A protein surface rich in charged and polar side chains poses a chemical problem: each group that a binder buries gives up its water and needs a suitable partner in return. Here that surface belonged to a DeoR family transcriptional regulator from Bacillaceae, and the binder was a nanobody.

Target sequence: MILQPQERRGLILEKLKQHGKIDIDDLVTQLHVSGMTIRRDLALLEEEEKIIRTHGGAILKKQIIVETPFRAKEGKHSEQKKRDSSGCHRSFTR

Starting nanobody: QVQLQESGGGLVQAGGSLRLSCAASGRTFSIESMGWFRQAPGKEREFVAAISRSGGYTNYADSVKGRFTISRDNAKNTVYLQMNSLKPEDTAVYYCAALVDDPKYSGWSYWGQGTQVTVSS

Predicted starting complex, target first:
Amino acid sequence: MILQPQERRGLILEKLKQHGKIDIDDLVTQLHVSGMTIRRDLALLEEEEKIIRTHGGAILKKQIIVETPFRAKEGKHSEQKKRDSSGCHRSFTR
Amino acid sequence: QVQLQESGGGLVQAGGSLRLSCAASGRTFSIESMGWFRQAPGKEREFVAAISRSGGYTNYADSVKGRFTISRDNAKNTVYLQMNSLKPEDTAVYYCAALVDDPKYSGWSYWGQGTQVTVSS
Repeated sequence: MILQPQERRGLILEKLKQHGKIDIDDLVTQLHVSGMTIRRDLALLEEEEKIIRTHGGAILKKQIIVETPFRAKEGKHSEQKKRDSSGCHRSFTR
Repeated sequence: QVQLQESGGGLVQAGGSLRLSCAASGRTFSIESMGWFRQAPGKEREFVAAISRSGGYTNYADSVKGRFTISRDNAKNTVYLQMNSLKPEDTAVYYCAALVDDPKYSGWSYWGQGTQVTVSS
């Protein structure tokens, strides 16, 4: 079965919603595409702020609803990136 | 740059069992997954089972779940397909395949020559 990239990324999100996390090797085996293709898909999903990448997979972006009517792009990129990386990795490994 | 060699095919009665083997050689460090496909006469080649490089993840076609088991021995670069409770519908040429991390190719890039499995009633 050959999936179009958008369909494949949708399926990745469905699996994340069902299981909370995914592993690249599992997706390679399930979706029949290389790890490079999966990493490319995850990069796009992360850019769309739908997931947080981990060491070998991904988890869903925070489920806490944040109401922020204004954004400070430069400050947001530096500080949020550091915090999201640290917090998510620690929470995931436990 | 990966070569795959299947073995273990043959004729078996319905309800019986067979074990297929696939040995990989060449640039095996690039293999991310190995698996089995099959093609019956007049039908398209279909996915049967796959296993990740570590062996920690497997995937099966619905038609073989509970009857077939894929496993691997990384020291020998060999993947096995244990086929139990065989049915005539399982009759096909079985192909070993390897999925590699290669920017030029997508999906299953390397294939064996196939081994015939025939299940008689």

All structures and binding effects were computed, and none was measured. Residues are numbered sequentially along each chain, without an antibody numbering scheme. Each design was compared with its parent, the best binder up to that point. The starting nanobody could not be placed reliably on the target.

Once p.Ser33Arg was introduced in CDR1, the predicted interaction weakened. Neither form had a dependable pose, so contacts offered no explanation.

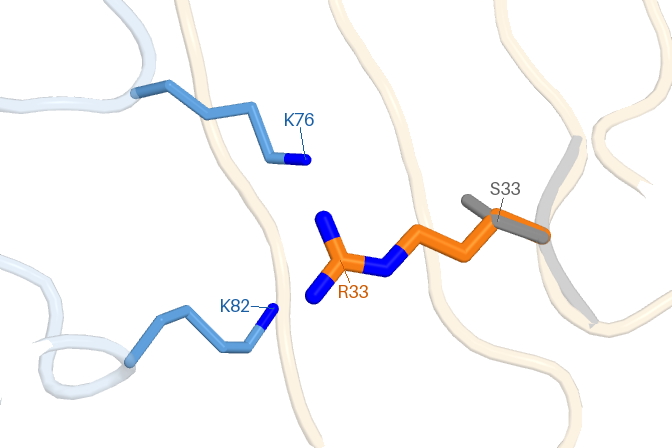
The p.Ser33Arg swap near target Lys76 and Lys82, with the old side chain gray, the new one orange and target residues blue. Here and below, any dashes link polar atoms that lie close in one sampled model; only those that persist from model to model count as bonds in the text.

In comparison to the parent, the binder carrying p.Ala50Ser in CDR2 and p.Trp108Asn in CDR3 showed a loss of predicted affinity. Both positions became more polar, but the pose remained uncertain and their effects could not be separated.

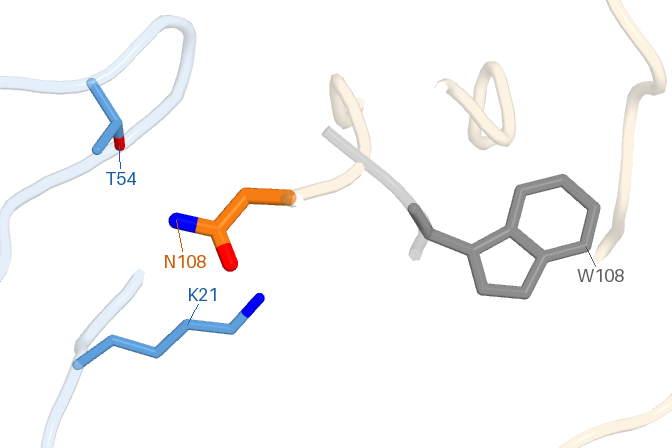
The p.Trp108Asn swap near target Lys21 and Thr54.

Against the target, the p.Ser106Glu form was predicted to perform far better than the parent. A credible pose emerged, in which this CDR3 glutamate lay against target Thr37 and hydrogen-bonded to it. Its length and carboxylate probably supplied an anchor that serine could not. This design became the parent.

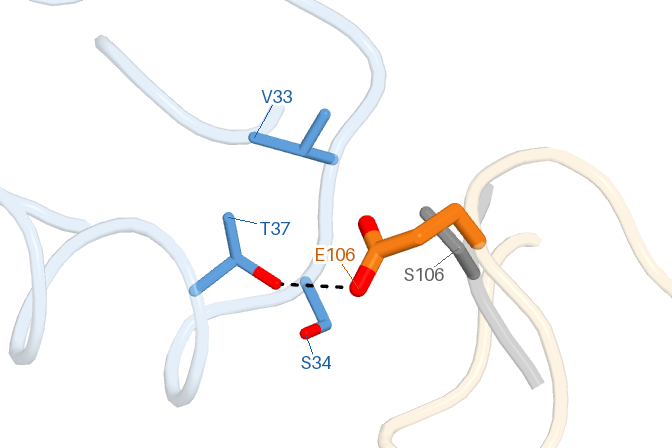
The p.Ser106Glu swap with target Val33, Ser34 and Thr37.

Swapped into the parent, p.Ala50Val and p.Glu106Asp severely impaired predicted binding, and the pose became unreliable. Binder Ala50 had grazed target Thr29, while Glu106 had held target Thr37. Valine may have crowded the former, or the shorter aspartate may have fallen short of the latter.

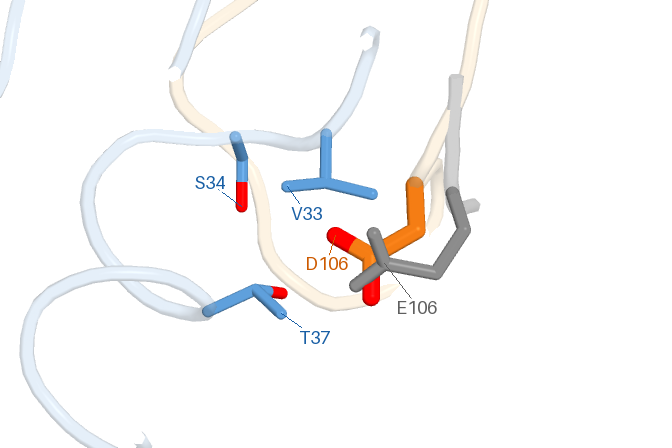
The p.Glu106Asp swap on the parent's pose, with target Val33, Ser34 and Thr37.

Once p.Ser33Asp and p.Asn59Thr were introduced, the modelled interaction weakened sharply and no trustworthy pose remained. Binder Ser33 had brushed target Val28 and Thr29. Asn59, in CDR2, had rested on target Thr29 and Gln30 and hydrogen-bonded to the Thr29 backbone. Either a charge beside valine or the loss of that amide could have been responsible.

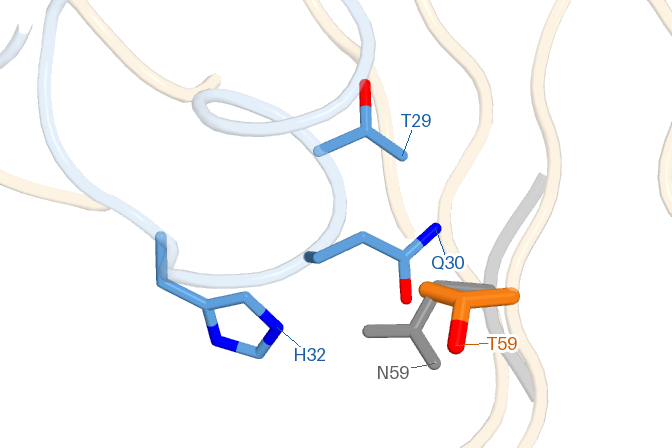
The p.Asn59Thr swap on the parent's pose, with target Thr29, Gln30 and His32.

Relative to the parent, the binder carrying p.Leu99His showed a large loss of predicted affinity. This CDR3 leucine had nestled among target Val28, His32, Val33 and Ser34, whereas the histidine form had no settled placement. A flat, polar ring probably suited that partly hydrophobic patch poorly.

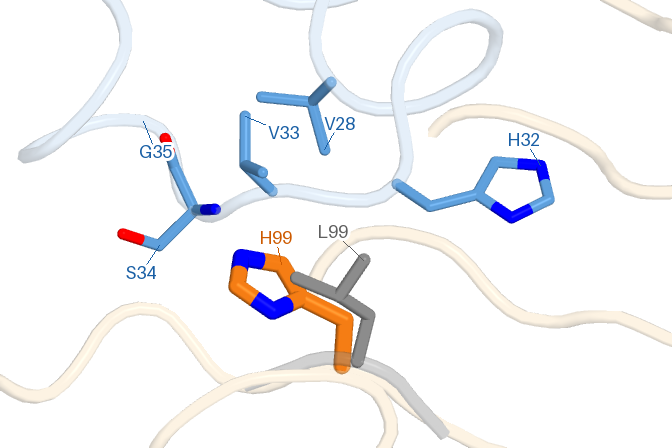
The p.Leu99His swap on the parent's pose, with target Val28 and His32 to Gly35.

The p.Asp101Leu form was predicted to perform far worse than the parent, and its pose was uncertain. Asp101, in CDR3, had only skimmed target Ser34 and Met36, too little contact to explain so large a fall.

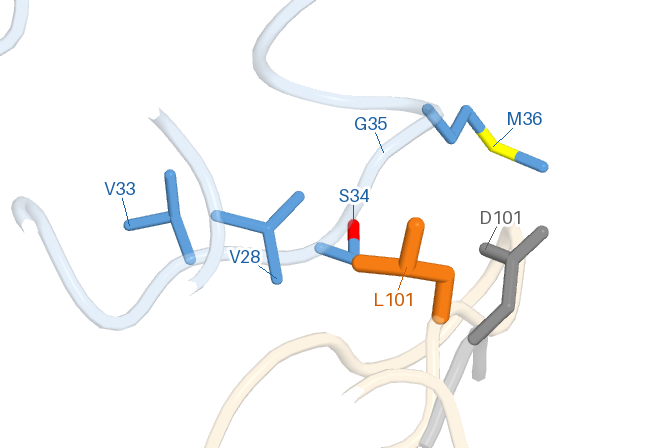
The p.Asp101Leu swap on the parent's pose, with target Val28 and Val33 to Met36.

Placed in the parent, p.Tyr57Arg and p.Leu99Tyr greatly impaired computed binding and left the docking in doubt. The CDR2 tyrosine had covered target Asp23, Asp25 and Asp26, and Leu99 had occupied the patch around target Val28. A second ring at 99 may have fitted as badly as histidine, but neither swap was isolated.

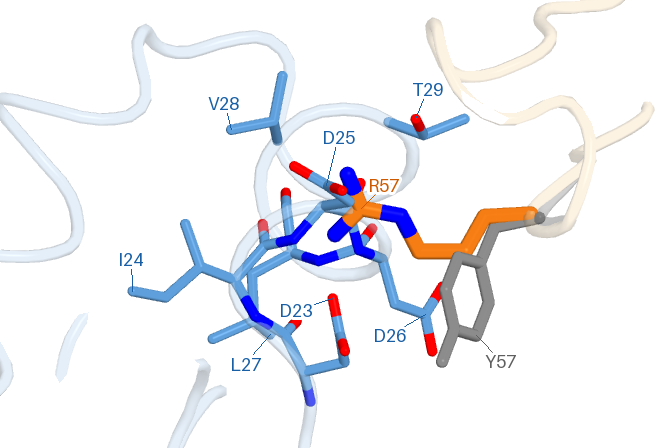
The p.Tyr57Arg swap on the parent's pose, with target Asp23 to Thr29.

Once p.Ser33Ala was introduced, the predicted interaction strengthened. Serine had lightly touched target Val28 and Thr29, and alanine grazed only Val28. Elsewhere, binder Ala50 settled against target Thr29 and Tyr57 gained a hydrogen bond to target Asp23, although the backbone of binder Thr58 lost one to target Gln30. Removing the hydroxyl perhaps let neighboring residues sit closer. This swap was carried forward.

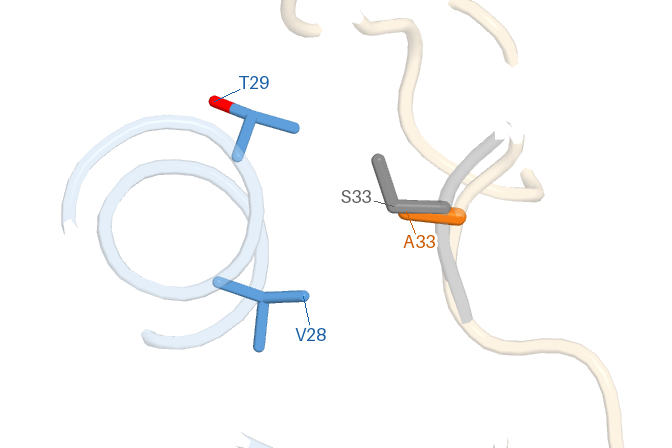
The p.Ser33Ala swap with target Val28 and Thr29.

In comparison to the parent, the binder carrying p.Ile51Thr and p.Tyr57Arg in CDR2 showed a steep loss of predicted affinity. Position 51 stayed at the fringe of target Thr29. Arg57 traded tyrosine's hydrogen bond for salt bridges with target Asp23 and Asp26, and the pose shifted. Matching charges was not enough, perhaps because the ring or the isoleucine had supported the loop.

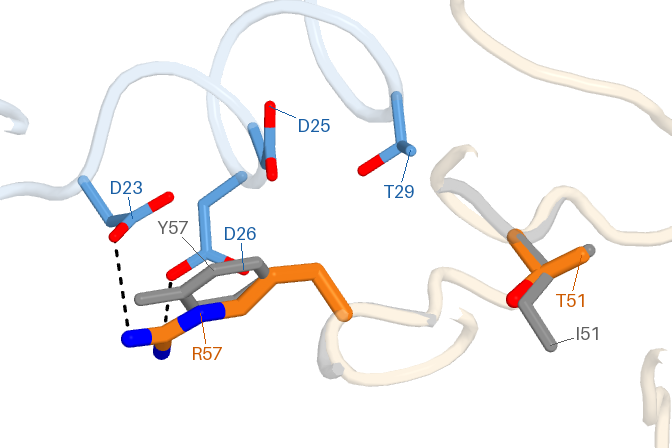
The p.Ile51Thr and p.Tyr57Arg swaps with target Asp23, Asp25, Asp26 and Thr29.

Against the target, the form with p.Gly55Lys and p.Trp108Tyr was predicted to perform better than the parent. Gly55, in CDR2, had made no lasting contact. Lysine lay along target Asp23 and Asp25, forming a salt bridge with the first and a backbone hydrogen bond to the second. Tyr108 still leaned on target His32, without tryptophan's hydrogen bond. Binder Ser52 gained a hydrogen bond to Asp25, while Tyr57 lost its own to Asp23. The new charge pairing plausibly helped, though the swaps were not tested apart. Both were kept.

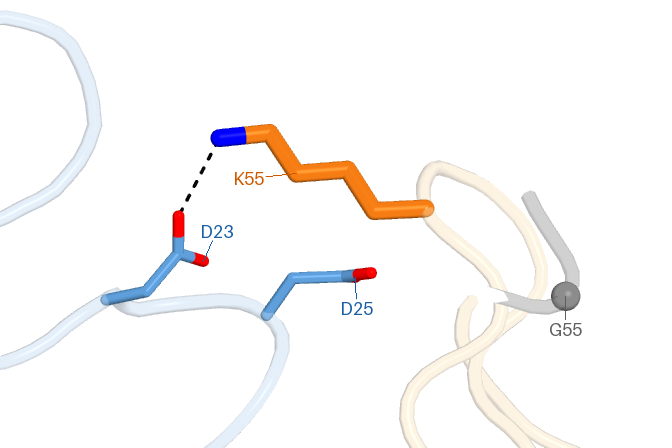
The p.Gly55Lys swap with target Asp23 and Asp25.

Swapped into the parent, p.Ala33Thr heavily impaired predicted binding. Where alanine had brushed target Val28, threonine pressed on target Thr29, and binder Asp101 came against target Met36. Added contact brought no benefit, suggesting that position 33 had little room for a branched, polar side chain.

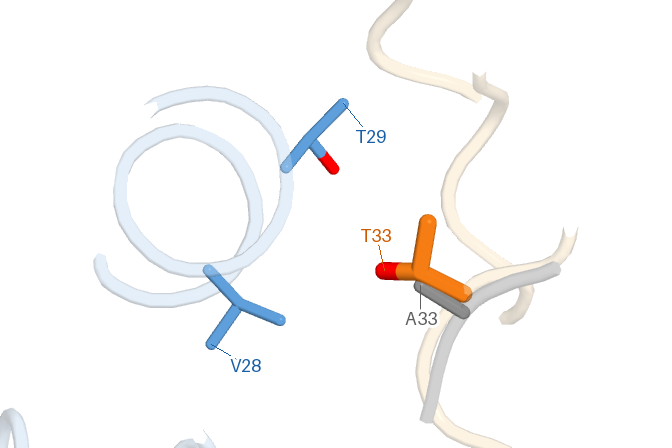
The p.Ala33Thr swap with target Val28 and Thr29.

Once p.Ser54Ala was introduced in CDR2, the modelled interaction persisted essentially unaltered. Both residues only grazed target Asp25, so the hydroxyl apparently contributed little. The parent was retained.

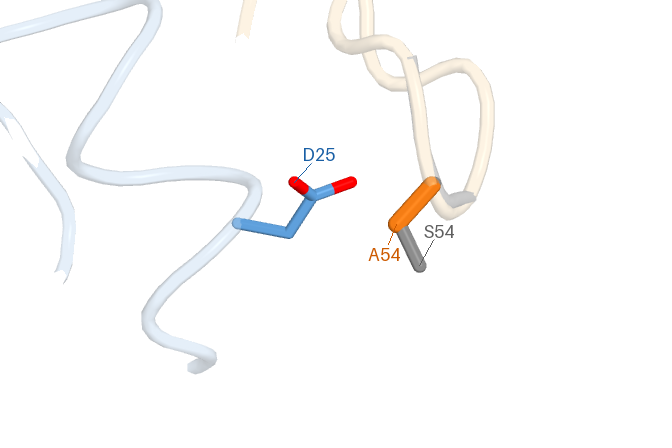
The p.Ser54Ala swap with target Asp25.

Compared with the parent, the binder carrying p.Ser52Tyr and p.Tyr57Val in CDR2 showed a large loss of predicted affinity. Tyr52 gave up serine's hydrogen bond to target Asp25 and lay on target Val28 and Thr29. Val57 left the aspartates and merely brushed Thr29. The pose moved, and binder Lys55 lost its hold on target Asp23 and Asp25. New links from binder Asp101 to target Met36 and from Glu106 to target Arg8 apparently could not compensate.

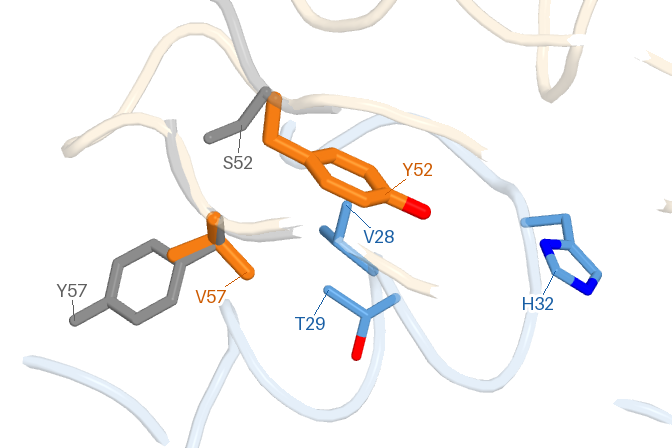
The p.Ser52Tyr and p.Tyr57Val swaps with target Val28, Thr29 and His32.

The p.Ser52Leu form was predicted to perform far worse than the parent. Leucine contacted target Asp25, Val28 and Thr29 but could not replace serine's hydrogen bond. Binder Lys55 lost its backbone hydrogen bond and moved its salt bridge from target Asp23 to Asp25, while Glu106 gained links to target Arg8 and Ser34. Hydrophobic bulk beside a carboxylate was the likely cost.

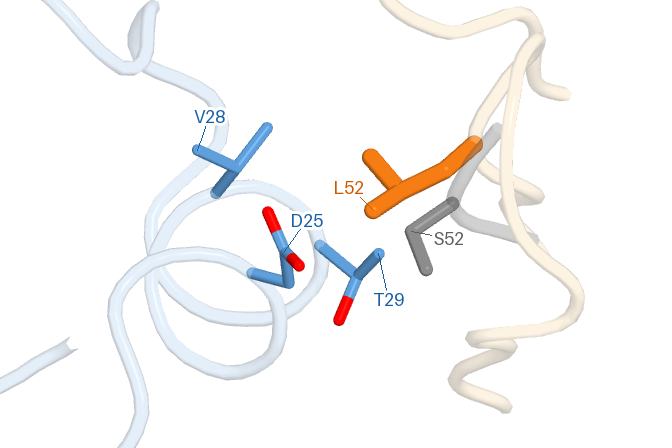
The p.Ser52Leu swap with target Asp25, Val28 and Thr29.

Placed in the parent, p.Ser52Asn and p.Ser54Arg boosted predicted binding. Asn52 kept a hydrogen bond to target Asp25, now to its backbone, and Arg54 turned a glancing contact with that aspartate into a salt bridge. Binder Lys55 exchanged its backbone hydrogen bond to Asp25 for a salt bridge while keeping hold of target Asp23, and Thr58 regained its bond to target Gln30. The pair seemed to complement the acidic patch, though neither swap could be credited alone. This design became the parent.

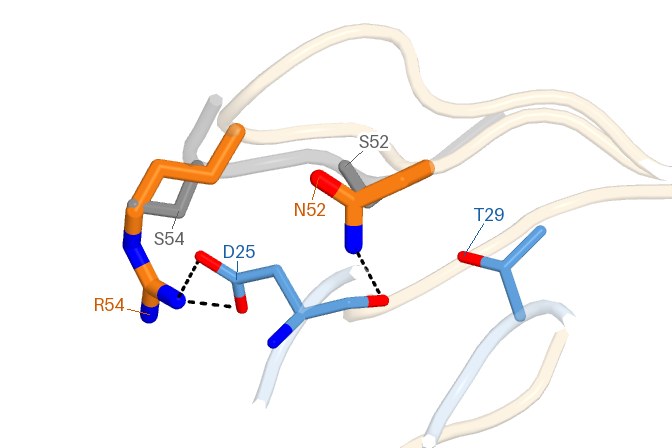
The p.Ser52Asn and p.Ser54Arg swaps with target Asp25 and Thr29.

Once p.Leu99Ile was introduced, the predicted interaction stayed about the same. Isoleucine met target Val28, His32, Val33 and Ser34 as leucine had, suggesting that either aliphatic shape fitted. Binder Glu106 traded its hydrogen bond to target Thr37 for a backbone bond with Ser34. Leucine was retained.

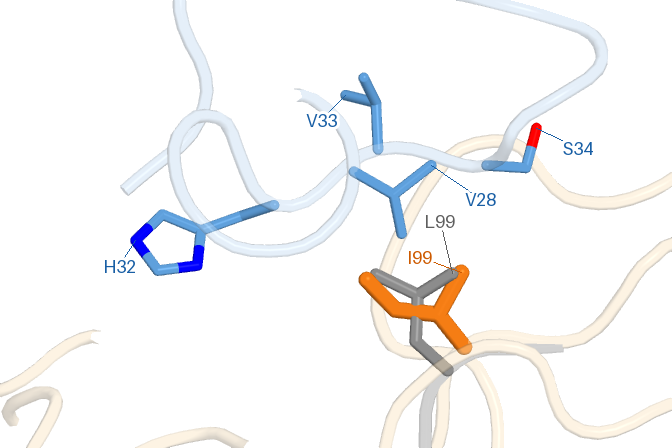
The p.Leu99Ile swap with target Val28, His32, Val33 and Ser34.

The best design overall combined p.Ser33Ala, p.Ser52Asn, p.Ser54Arg, p.Gly55Lys, p.Ser106Glu and p.Trp108Tyr. It was predicted to bind far better than the starting nanobody, with a confidently modelled interface.

Final nanobody: QVQLQESGGGLVQAGGSLRLSCAASGRTFSIEAMGWFRQAPGKEREFVAAINRRKGYTNYADSVKGRFTISRDNAKNTVYLQMNSLKPEDTAVYYCAALVDDPKYEGYSYWGQGTQVTVSS

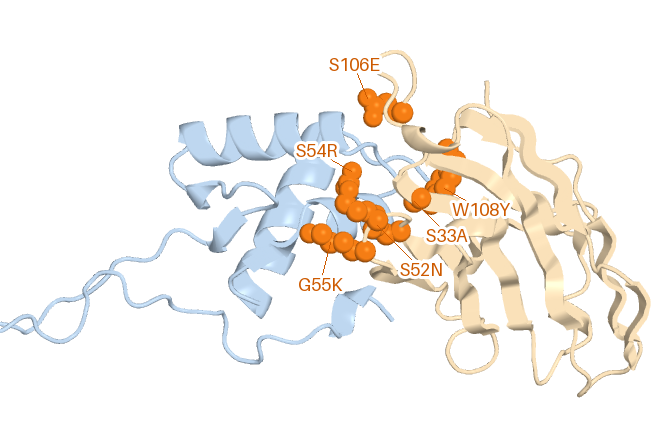
The final complex, with the target pale blue, the binder pale orange and the changed side chains as orange spheres.

The predictions favored a binder that met target Asp23, Asp25 and Asp26 with positive charge at 54 and 55, a compact hydrogen-bonding residue at 52 and tyrosine at 57. Further along, they favored leucine or isoleucine at 99 against target Val28 and His32 to Ser34, glutamate at 106 reaching target Thr37, and a small alanine at 33. Binder Thr58 and Asn59 held target Thr29 and Gln30, Phe47 and Tyr108 lay against target His32, and Glu32, Asp101 and Pro103 engaged target Ser34 to Met36.

The predictions disfavored hydrophobic bulk at 52, side chains larger than serine at 33, rings at 99 and leucine at 101. Designs that replaced Tyr57 or Asn59, or shortened Glu106, also fared badly, although always alongside a second swap. Extra contacts and salt bridges did not by themselves ensure a predicted gain.